# Mutating a minibinder against a NifB/NifX family protein

The target is a NifB/NifX family molybdenum-iron cluster-binding protein from Butyricicoccus.

Target sequence: MKIAAAYDNGTVCQDFAQTKQFKLYTIEDDHISQMEIVDVAGDPAQCLKQHGAGLLVCGKLDMMQQMALIQAGIAPFPGAYGEADMQVGALFVRMLESEKQEKQQQDACPTPEEGGCASCAHRDACQEYGK

Starting binder sequence: SRSLLKNAIILSLEVFKDNFIENVIDMKKARPDGKMSDEEIEGAIDMFSKMMKTLLEKFAGKFDEKELKEIEKAIENVVEEFAKELKEKVKENQ

In silico complex, binder last:
Amino acid sequence: MKIAAAYDNGTVCQDFAQTKQFKLYTIEDDHISQMEIVDVAGDPAQCLKQHGAGLLVCGKLDMMQQMALIQAGIAPFPGAYGEADMQVGALFVRMLESEKQEKQQQDACPTPEEGGCASCAHRDACQEYGK
Amino acid sequence: SRSLLKNAIILSLEVFKDNFIENVIDMKKARPDGKMSDEEIEGAIDMFSKMMKTLLEKFAGKFDEKELKEIEKAIENVVEEFAKELKEKVKENQ
């Protein structure tokens, strides 16, 4: 999946209407595998859709901007500021933490260091967590 | 992964709520009388709820039924939070 940031020379562009670039972050498994900067051509929401971005880190949005992004199938994280890499990285860490908490709430086998059951000792997908 | 995308969608709801409340309060302040009726407050809540449902519709093809129900529950919770917080903020500014 891809996360986009409204991008202004290293920072999150605060005025979405004036955004000239997006920085795209490709997520593979549990890491960012690629980063790419693209110019905004035409409608920003369509630009994001054409690049396959489903999530957007950006500054404050008005209601019209929010509607356009949602209609294009983009989930916004408005109100971000500061360094784009840091804001996207913080979002990604929160996503990973939420996934980790879900797995801890499921009665999964104990740690993989001890082979208490063959499925848990074999990290490749105990039926209990290989979904 | 699908689990990461689901978590991202759920995380976005709170951030989106905060931004939308701010938009509604800014529009209220721009009005000649600076006030919102109960009818206008309920209209804003309905609009937010519809936007959240539209968001779910645009992502629905990426999730199984169990994940969709989790997102639906999260939307119900955030709409309740929105309603409570908007009413509180309107009172503070009137």
């Amino acid at each position: 999946m891809k996360i986009a940031a409204a991008y202004d020379n290293g920072t999150v562009c605060q005025d979405f209407a004036q955004t000239k670039q997006f920085k795209l972050y490709t997520i593979e498994d549990d890491h960012i595998s690629q980063m790419e900067i693209v110019d905004v051509a035409g409608d920003p929401a369509q630009c994001l859709k054409q690049h396959g971005a489903g999530l957007l880190v950006c500054g404050k949005l008005d209601m019209m901007q929010q509607m356009a992004l949602i209609q294009a199938g983009i989930a916004p994280f408005p109100g971000a500021y500061g360094e784009a890499d840091m804001q996207v990285g913080a979002l990604f860490v929160r996503m990973l933490e939420s996934e980790k908490q879900e797995k801890q709430q499921q009665d999964a086998c104990p740690t993989p260091e001890e082979g208490g059951c063959a499925s848990c000792a074999h990290r490749d997908a105990c039926q209990e967590y290989g979904k | 992964s699908r689990s990461l995308l689901k978590n991202a969608i759920i995380l976005s709801l709170e951030v989106f709520k905060d931004n939308f409340i701010e938009n509604v309060i800014d529009m209220k302040k721009a009005r000649p009388d600076g006030k919102m009726s109960d009818e206008e407050i309920e209209g804003a809540i309905d609009m937010f709820s519809k936007m959240m449902k539209t968001l779910l519709e645009k992502f629905a093809g990426k999730f199984d039924e169990k994940e969709l129900k989790e997102i639906e529950k999260a939307i119900e919770n955030v709409v309740e939070e929105f309603a409570k917080e908007l009413k509180e903020k309107v009172k503070e500014n009137q």

Every structure and binding effect described here is a computational prediction, with no experimental measurement behind it.

1. Leu11Asp and Asn23Tyr, both in the binder's first helix, make the modelled interaction much weaker. Leu11 rests against the target's Arg94 and Met95, whereas aspartate only grazes the surface. Tyr23 still meets target Met63 but lacks asparagine's hydrogen bond to the target's Leu61 backbone, and binder Asn19 loses its bond to that backbone too. Either mutation could be responsible. The starting sequence remains the working design.

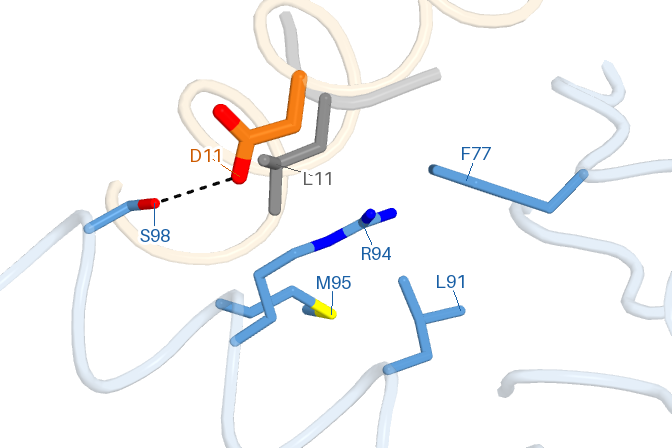
Leu11Asp near target Phe77, Arg94 and Met95, with the old side chain in gray, the new one in orange and target residues in blue. Here and below, any dashes link polar atoms that lie close in one sampled model; the text follows the consensus of the predictions, so the two can differ.

2. With Leu5Phe in the first helix and Phe59Trp in the second, the modelled interaction is about the same. Phe5 keeps target Met1 and also reaches Gly54. Trp59 exchanges phenylalanine's fit against target Gly54, Gly73, Ile74 and Ala75 for a hydrogen bond to the Gly73 backbone. Gains and losses may cancel, and neither mutation is kept.

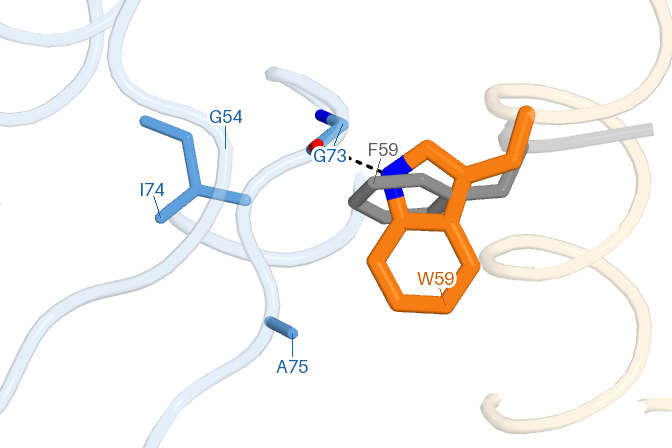
Phe59Trp beside target Gly54, Gly73, Ile74 and Ala75.

3. Leu4Lys with Asn23His weakens the modelled interaction sharply. Lys4 forms salt bridges to target Asp30 and Glu99 but gives up leucine's nonpolar contact with Met1 and Met95. His23, like tyrosine, misses the target's Leu61 backbone. Exposed salt bridges compete with water and may be poor compensation for these losses. The pair is dropped.

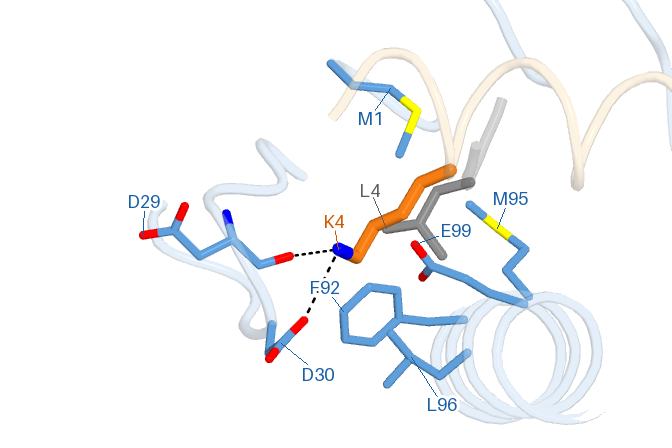
Leu4Lys among target Met1, Asp30, Met95 and Glu99.

4. The mutant carrying Ala8Leu and Leu55Val has a far weaker modelled interaction and is discarded. Ala8 faces the target's Leu55 and Met95, and leucine extends to Met1, Phe77 and Leu91 as well, possibly crowding a tight spot. In the binder's second helix, the shorter Val55 holds target Ile70 but no longer reaches Ala75.

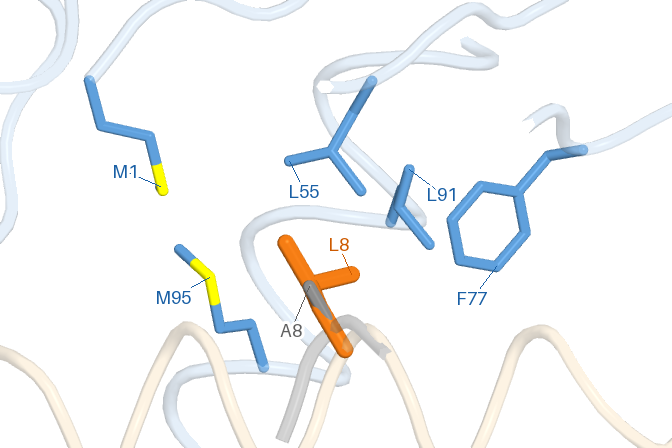
Ala8Leu surrounded by target Met1, Leu55, Phe77, Leu91 and Met95.

5. Val15Ser and Glu22Asp leave the modelled interaction essentially unchanged. Ser15 stays against target Phe77 while losing Pro78, and Asp22 preserves the salt bridge to target Lys60. Both first-helix positions seem to tolerate a smaller side chain, but the working design stays as it is.

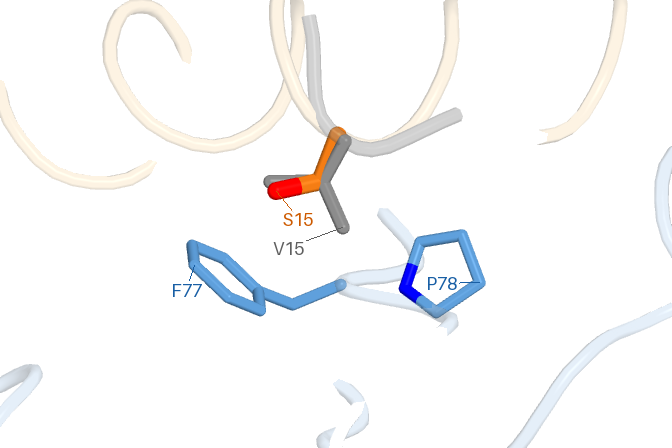
Val15Ser next to target Phe77 and Pro78.

6. Combining Glu22Met with Leu55Ile gives a much weaker modelled interaction. Met22 lies along target Lys60 but cannot pair with its charge. Ile55, like valine, touches target Ile70 and misses Ala75. Both of those side chains branch close to the backbone, which may suit this helical position poorly, though the lost salt bridge could also contribute. Neither mutation stays.

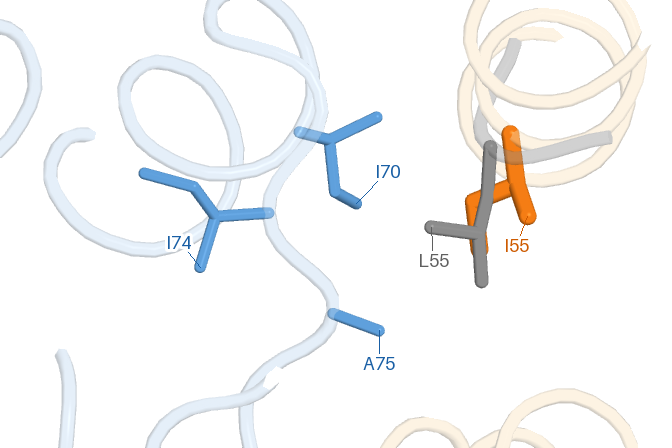
Leu55Ile near target Ile70, Ile74 and Ala75.

7. Asn7His and Leu55Gln make the modelled interaction stronger. Asn7 simply leans on target Ser98, while histidine hydrogen-bonds to Ser98 and Glu102 and lies against Glu99, a good match for this polar stretch of helix. Gln55 lets go of target Ile70 but retains Ala75. Elsewhere, binder Ser3 gains a hydrogen bond to target Glu99, and binder Asp26 a salt bridge to target Lys60. The credit cannot be divided, and both mutations enter the working design.

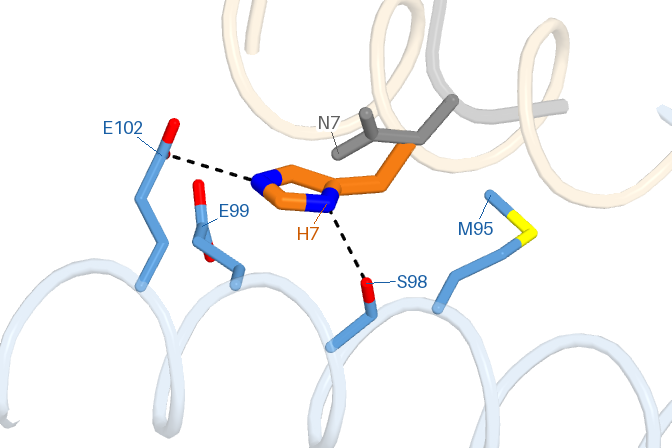
Asn7His facing target Ser98, Glu99 and Glu102.

8. After Val15Leu and Asn19Thr, the modelled interaction gets weaker. Asn19, midway along the first helix, hydrogen-bonds to the target's Leu61 backbone and Gln66. Threonine stays close to Gln66 but makes neither bond. Leu15 loses target Pro78, as Ser15 did without evident cost, so suspicion falls mainly on position 19. The mutant is set aside.

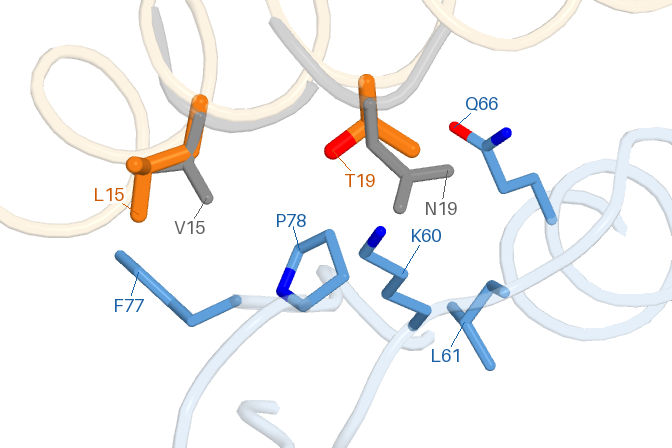
Asn19Thr and Val15Leu with target Leu61, Gln66, Phe77 and Pro78.

9. Asn19Ser plus Asn23Asp also weakens the modelled interaction and is not kept. Both new residues hydrogen-bond to target Gln66, and Asp23 finds the Met63 backbone, but neither bonds to the Leu61 backbone as the asparagines do. Serine is probably too short, and aspartate lacks the amide NH₂ that lets asparagine donate a hydrogen bond.

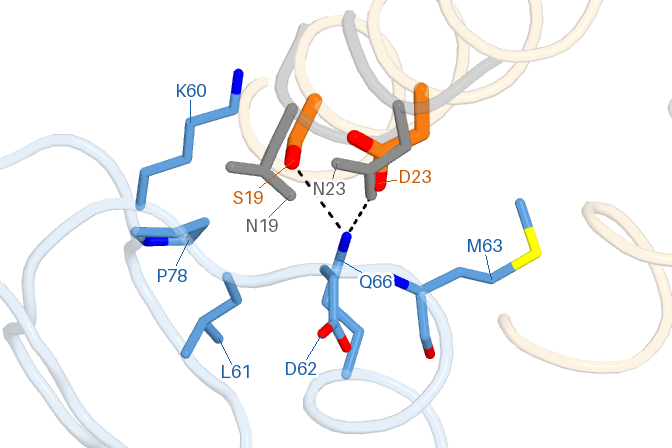
Asn23Asp and Asn19Ser around target Leu61, Met63 and Gln66.

10. Asn23Leu and Phe59Arg leave the modelled interaction far weaker. Leucine is about the size of asparagine and still touches target Asp62 and Met63, but its side chain cannot hydrogen-bond. Binder Val24 and Met27 also come away from Met63. Arg59 bonds to the backbone of target Gly54 and Gly73 while losing Ile74 and Ala75. Trp59 lost those too with little net effect, which points tentatively to position 23. Both mutations are dropped.

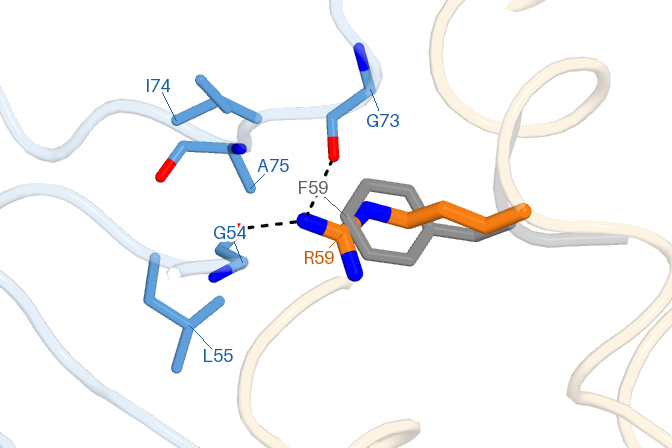
Phe59Arg beside target Gly54, Gly73, Ile74 and Ala75.

11. With Leu4Trp and Lys6Tyr near the start of the first helix, the modelled interaction weakens. Trp4 reaches target Ile27, Leu55 and Phe92 but leaves Leu96 and Glu99. Tyr6 has no lasting contact to replace lysine's salt bridge with target Glu102, and binder His7 loses its bond to target Ser98. The bulky ring, the missing charge or both may be the cause. The working design is unchanged.

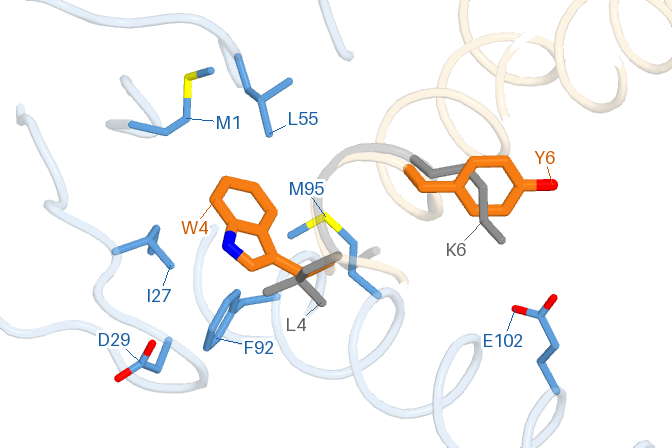
Leu4Trp and Lys6Tyr with target Met1, Phe92, Met95 and Glu102.

12. Val24Ile and Lys66Arg make no real difference to the modelled interaction. Ile24 meets target Met63 just as valine does, and position 66, in the binder's third helix, makes no persistent contact with either side chain. These conservative swaps are not carried forward.

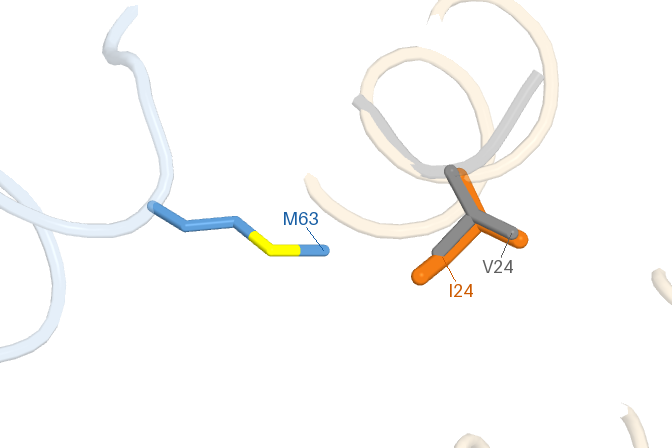
Val24Ile against target Met63.

13. Asn19Gly with Gln55Ser produces a much weaker modelled interaction. Glycine has no side chain to bond to the target's Leu61 backbone or Gln66, and it tends to destabilize helices. Ser55 falls short of target Ala75 and only brushes Ile70. Both sites probably need more reach, and the mutant is discarded.

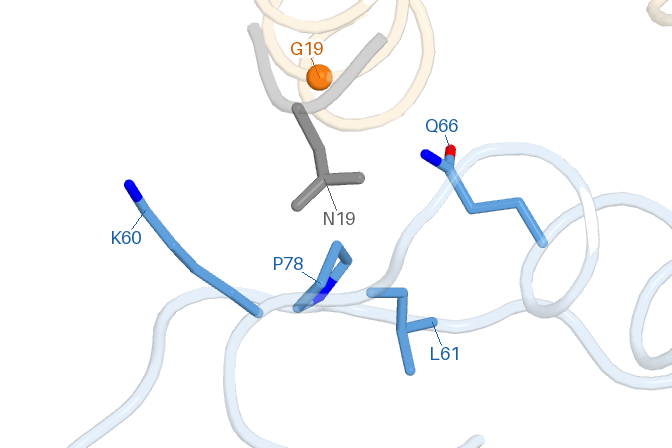
Asn19Gly near target Leu61, Gln66 and Pro78.

14. For Ile9Leu and Asn19Leu, the modelled interaction is again far weaker. Binder position 9 makes only glancing contact before and after. Leu19 keeps target Pro78 but forfeits asparagine's hydrogen bonds, and binder Asp26 loses its salt bridge to target Lys60. Position 19 is the likelier cause, suggesting that size cannot stand in for the amide. Neither mutation is kept.

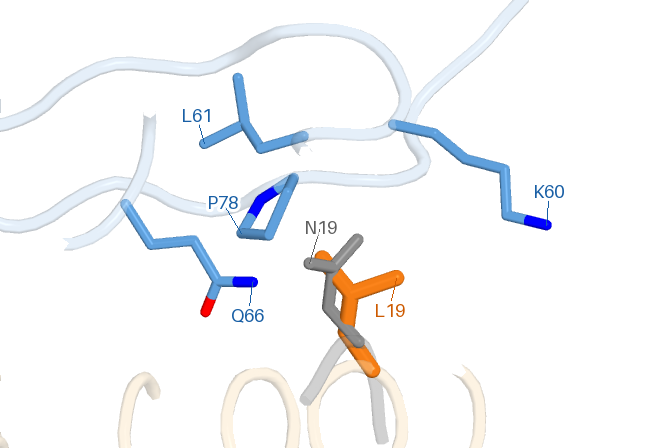
Asn19Leu near target Lys60, Leu61, Gln66 and Pro78.

15. Leu4Asp and Phe20Ser weaken the modelled interaction greatly. The mutant cannot be placed reliably on the target, so its contacts are unknown. In the working design, Leu4 sits against target Met1, Met95, Leu96 and Glu99, and Phe20 against Met63. Removing both nonpolar side chains, and putting a negative charge near Glu99, plausibly loosens both ends of the helix. The pair is dropped.

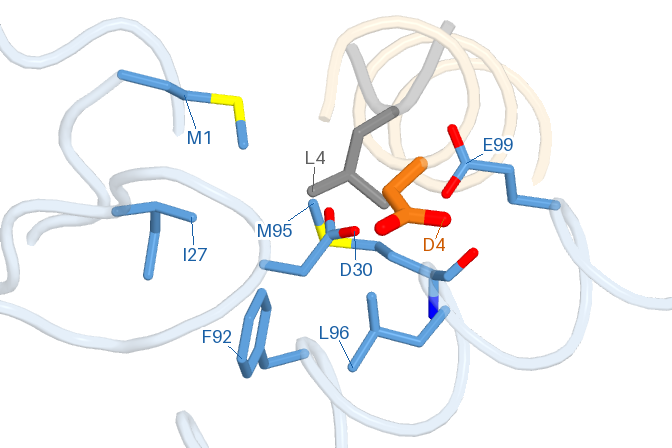
Leu4Asp, laid onto the earlier design's pose, near target Met1, Met95, Leu96 and Glu99.

16. With Phe16Gln in the first helix and Thr54Leu in the second, the modelled interaction gets stronger. Gln16 keeps target Pro76 and trades phenylalanine's contact with Ile70 for a hydrogen bond to Gln66. Leu54 covers target Ile70, as threonine does, and extends to Gln71. The two may be complementary, one meeting a polar group while the other supplies nonpolar surface, but neither is tested alone. Both join the working design.

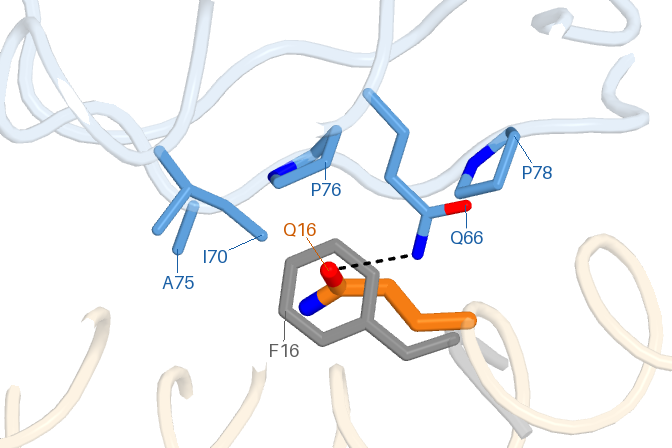
Phe16Gln among target Gln66, Ile70 and Pro76.

17. Glu22Ser and Glu70Gln leave the modelled interaction about level. Ser22 replaces the salt bridge to target Lys60 with a hydrogen bond. In the third helix, Gln70 turns a like-charge encounter with target Glu102 into a hydrogen bond. A small loss may offset a small gain, or neither may matter much. They are not adopted.

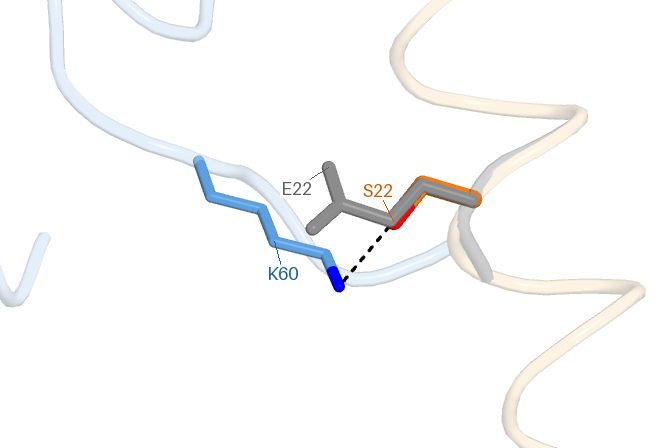
Glu22Ser beside target Lys60.

18. Asn23Phe together with Met51Trp makes the modelled interaction much weaker. Phe23 touches target Asp62 and Met63 but cannot bond to the Leu61 backbone. In the second helix, Trp51 keeps target Gln66 and Met67 while exchanging Ile70 for Met63, and binder Gln16 loses its bond to Gln66. The large rings may disrupt this polar network, and the mutant is set aside.

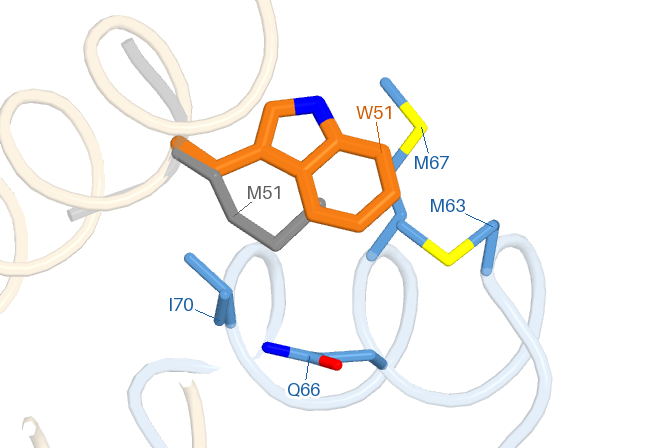
Met51Trp against target Met63, Gln66, Met67 and Ile70.

The best design overall is mutant 16, which carries Asn7His, Phe16Gln, Thr54Leu and Leu55Gln. Its complex is predicted with confidence, and its modelled interaction is much stronger than that of the starting binder.

Final binder sequence: SRSLLKHAIILSLEVQKDNFIENVIDMKKARPDGKMSDEEIEGAIDMFSKMMKLQLEKFAGKFDEKELKEIEKAIENVVEEFAKELKEKVKENQ

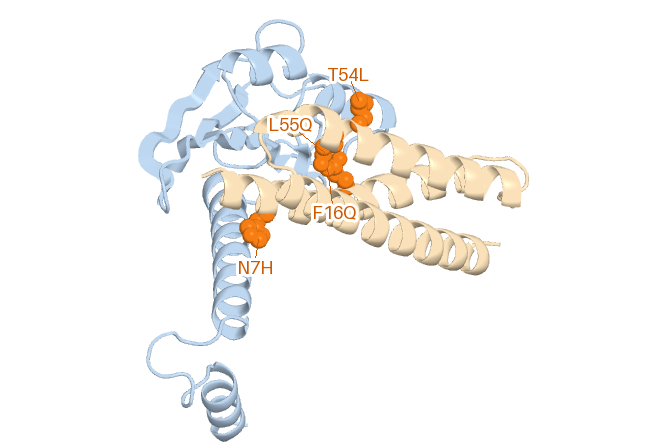
The whole final complex, with the target in pale blue, the binder in pale orange and side chains that differ from the start as orange spheres.

What does this target want from a binder? Mutations came in pairs, so the lessons for single positions are inferences. Most consistently, the predictions favor asparagine at binder positions 19 and 23, where it hydrogen-bonds to the target's Leu61 backbone. Every mutant replacing either one loses that residue's bond and has a weaker modelled interaction.

At the start of the first helix, the predictions favor Leu4, Ala8 and Leu11 against the nonpolar patch around target Met95, with Lys6 and His7 meeting the acidic Glu102. Further along, Gln16 pairs with target Gln66, while Phe20, Val24 and Met27 surround target Met63. Binder position 22 accepts glutamate, aspartate or serine as a polar partner for target Lys60.

In the second helix, the favored arrangement puts Met51 and Leu54 over target Ile70 and Phe59 beside target Gly73. Binder position 55 appears to need the reach of glutamine or leucine to meet target Ala75, which valine, isoleucine and serine all miss.

The predictions argue against charges at binder positions 4 and 11, extra bulk at 4, 8 and 51, and above all, giving up the two asparagines.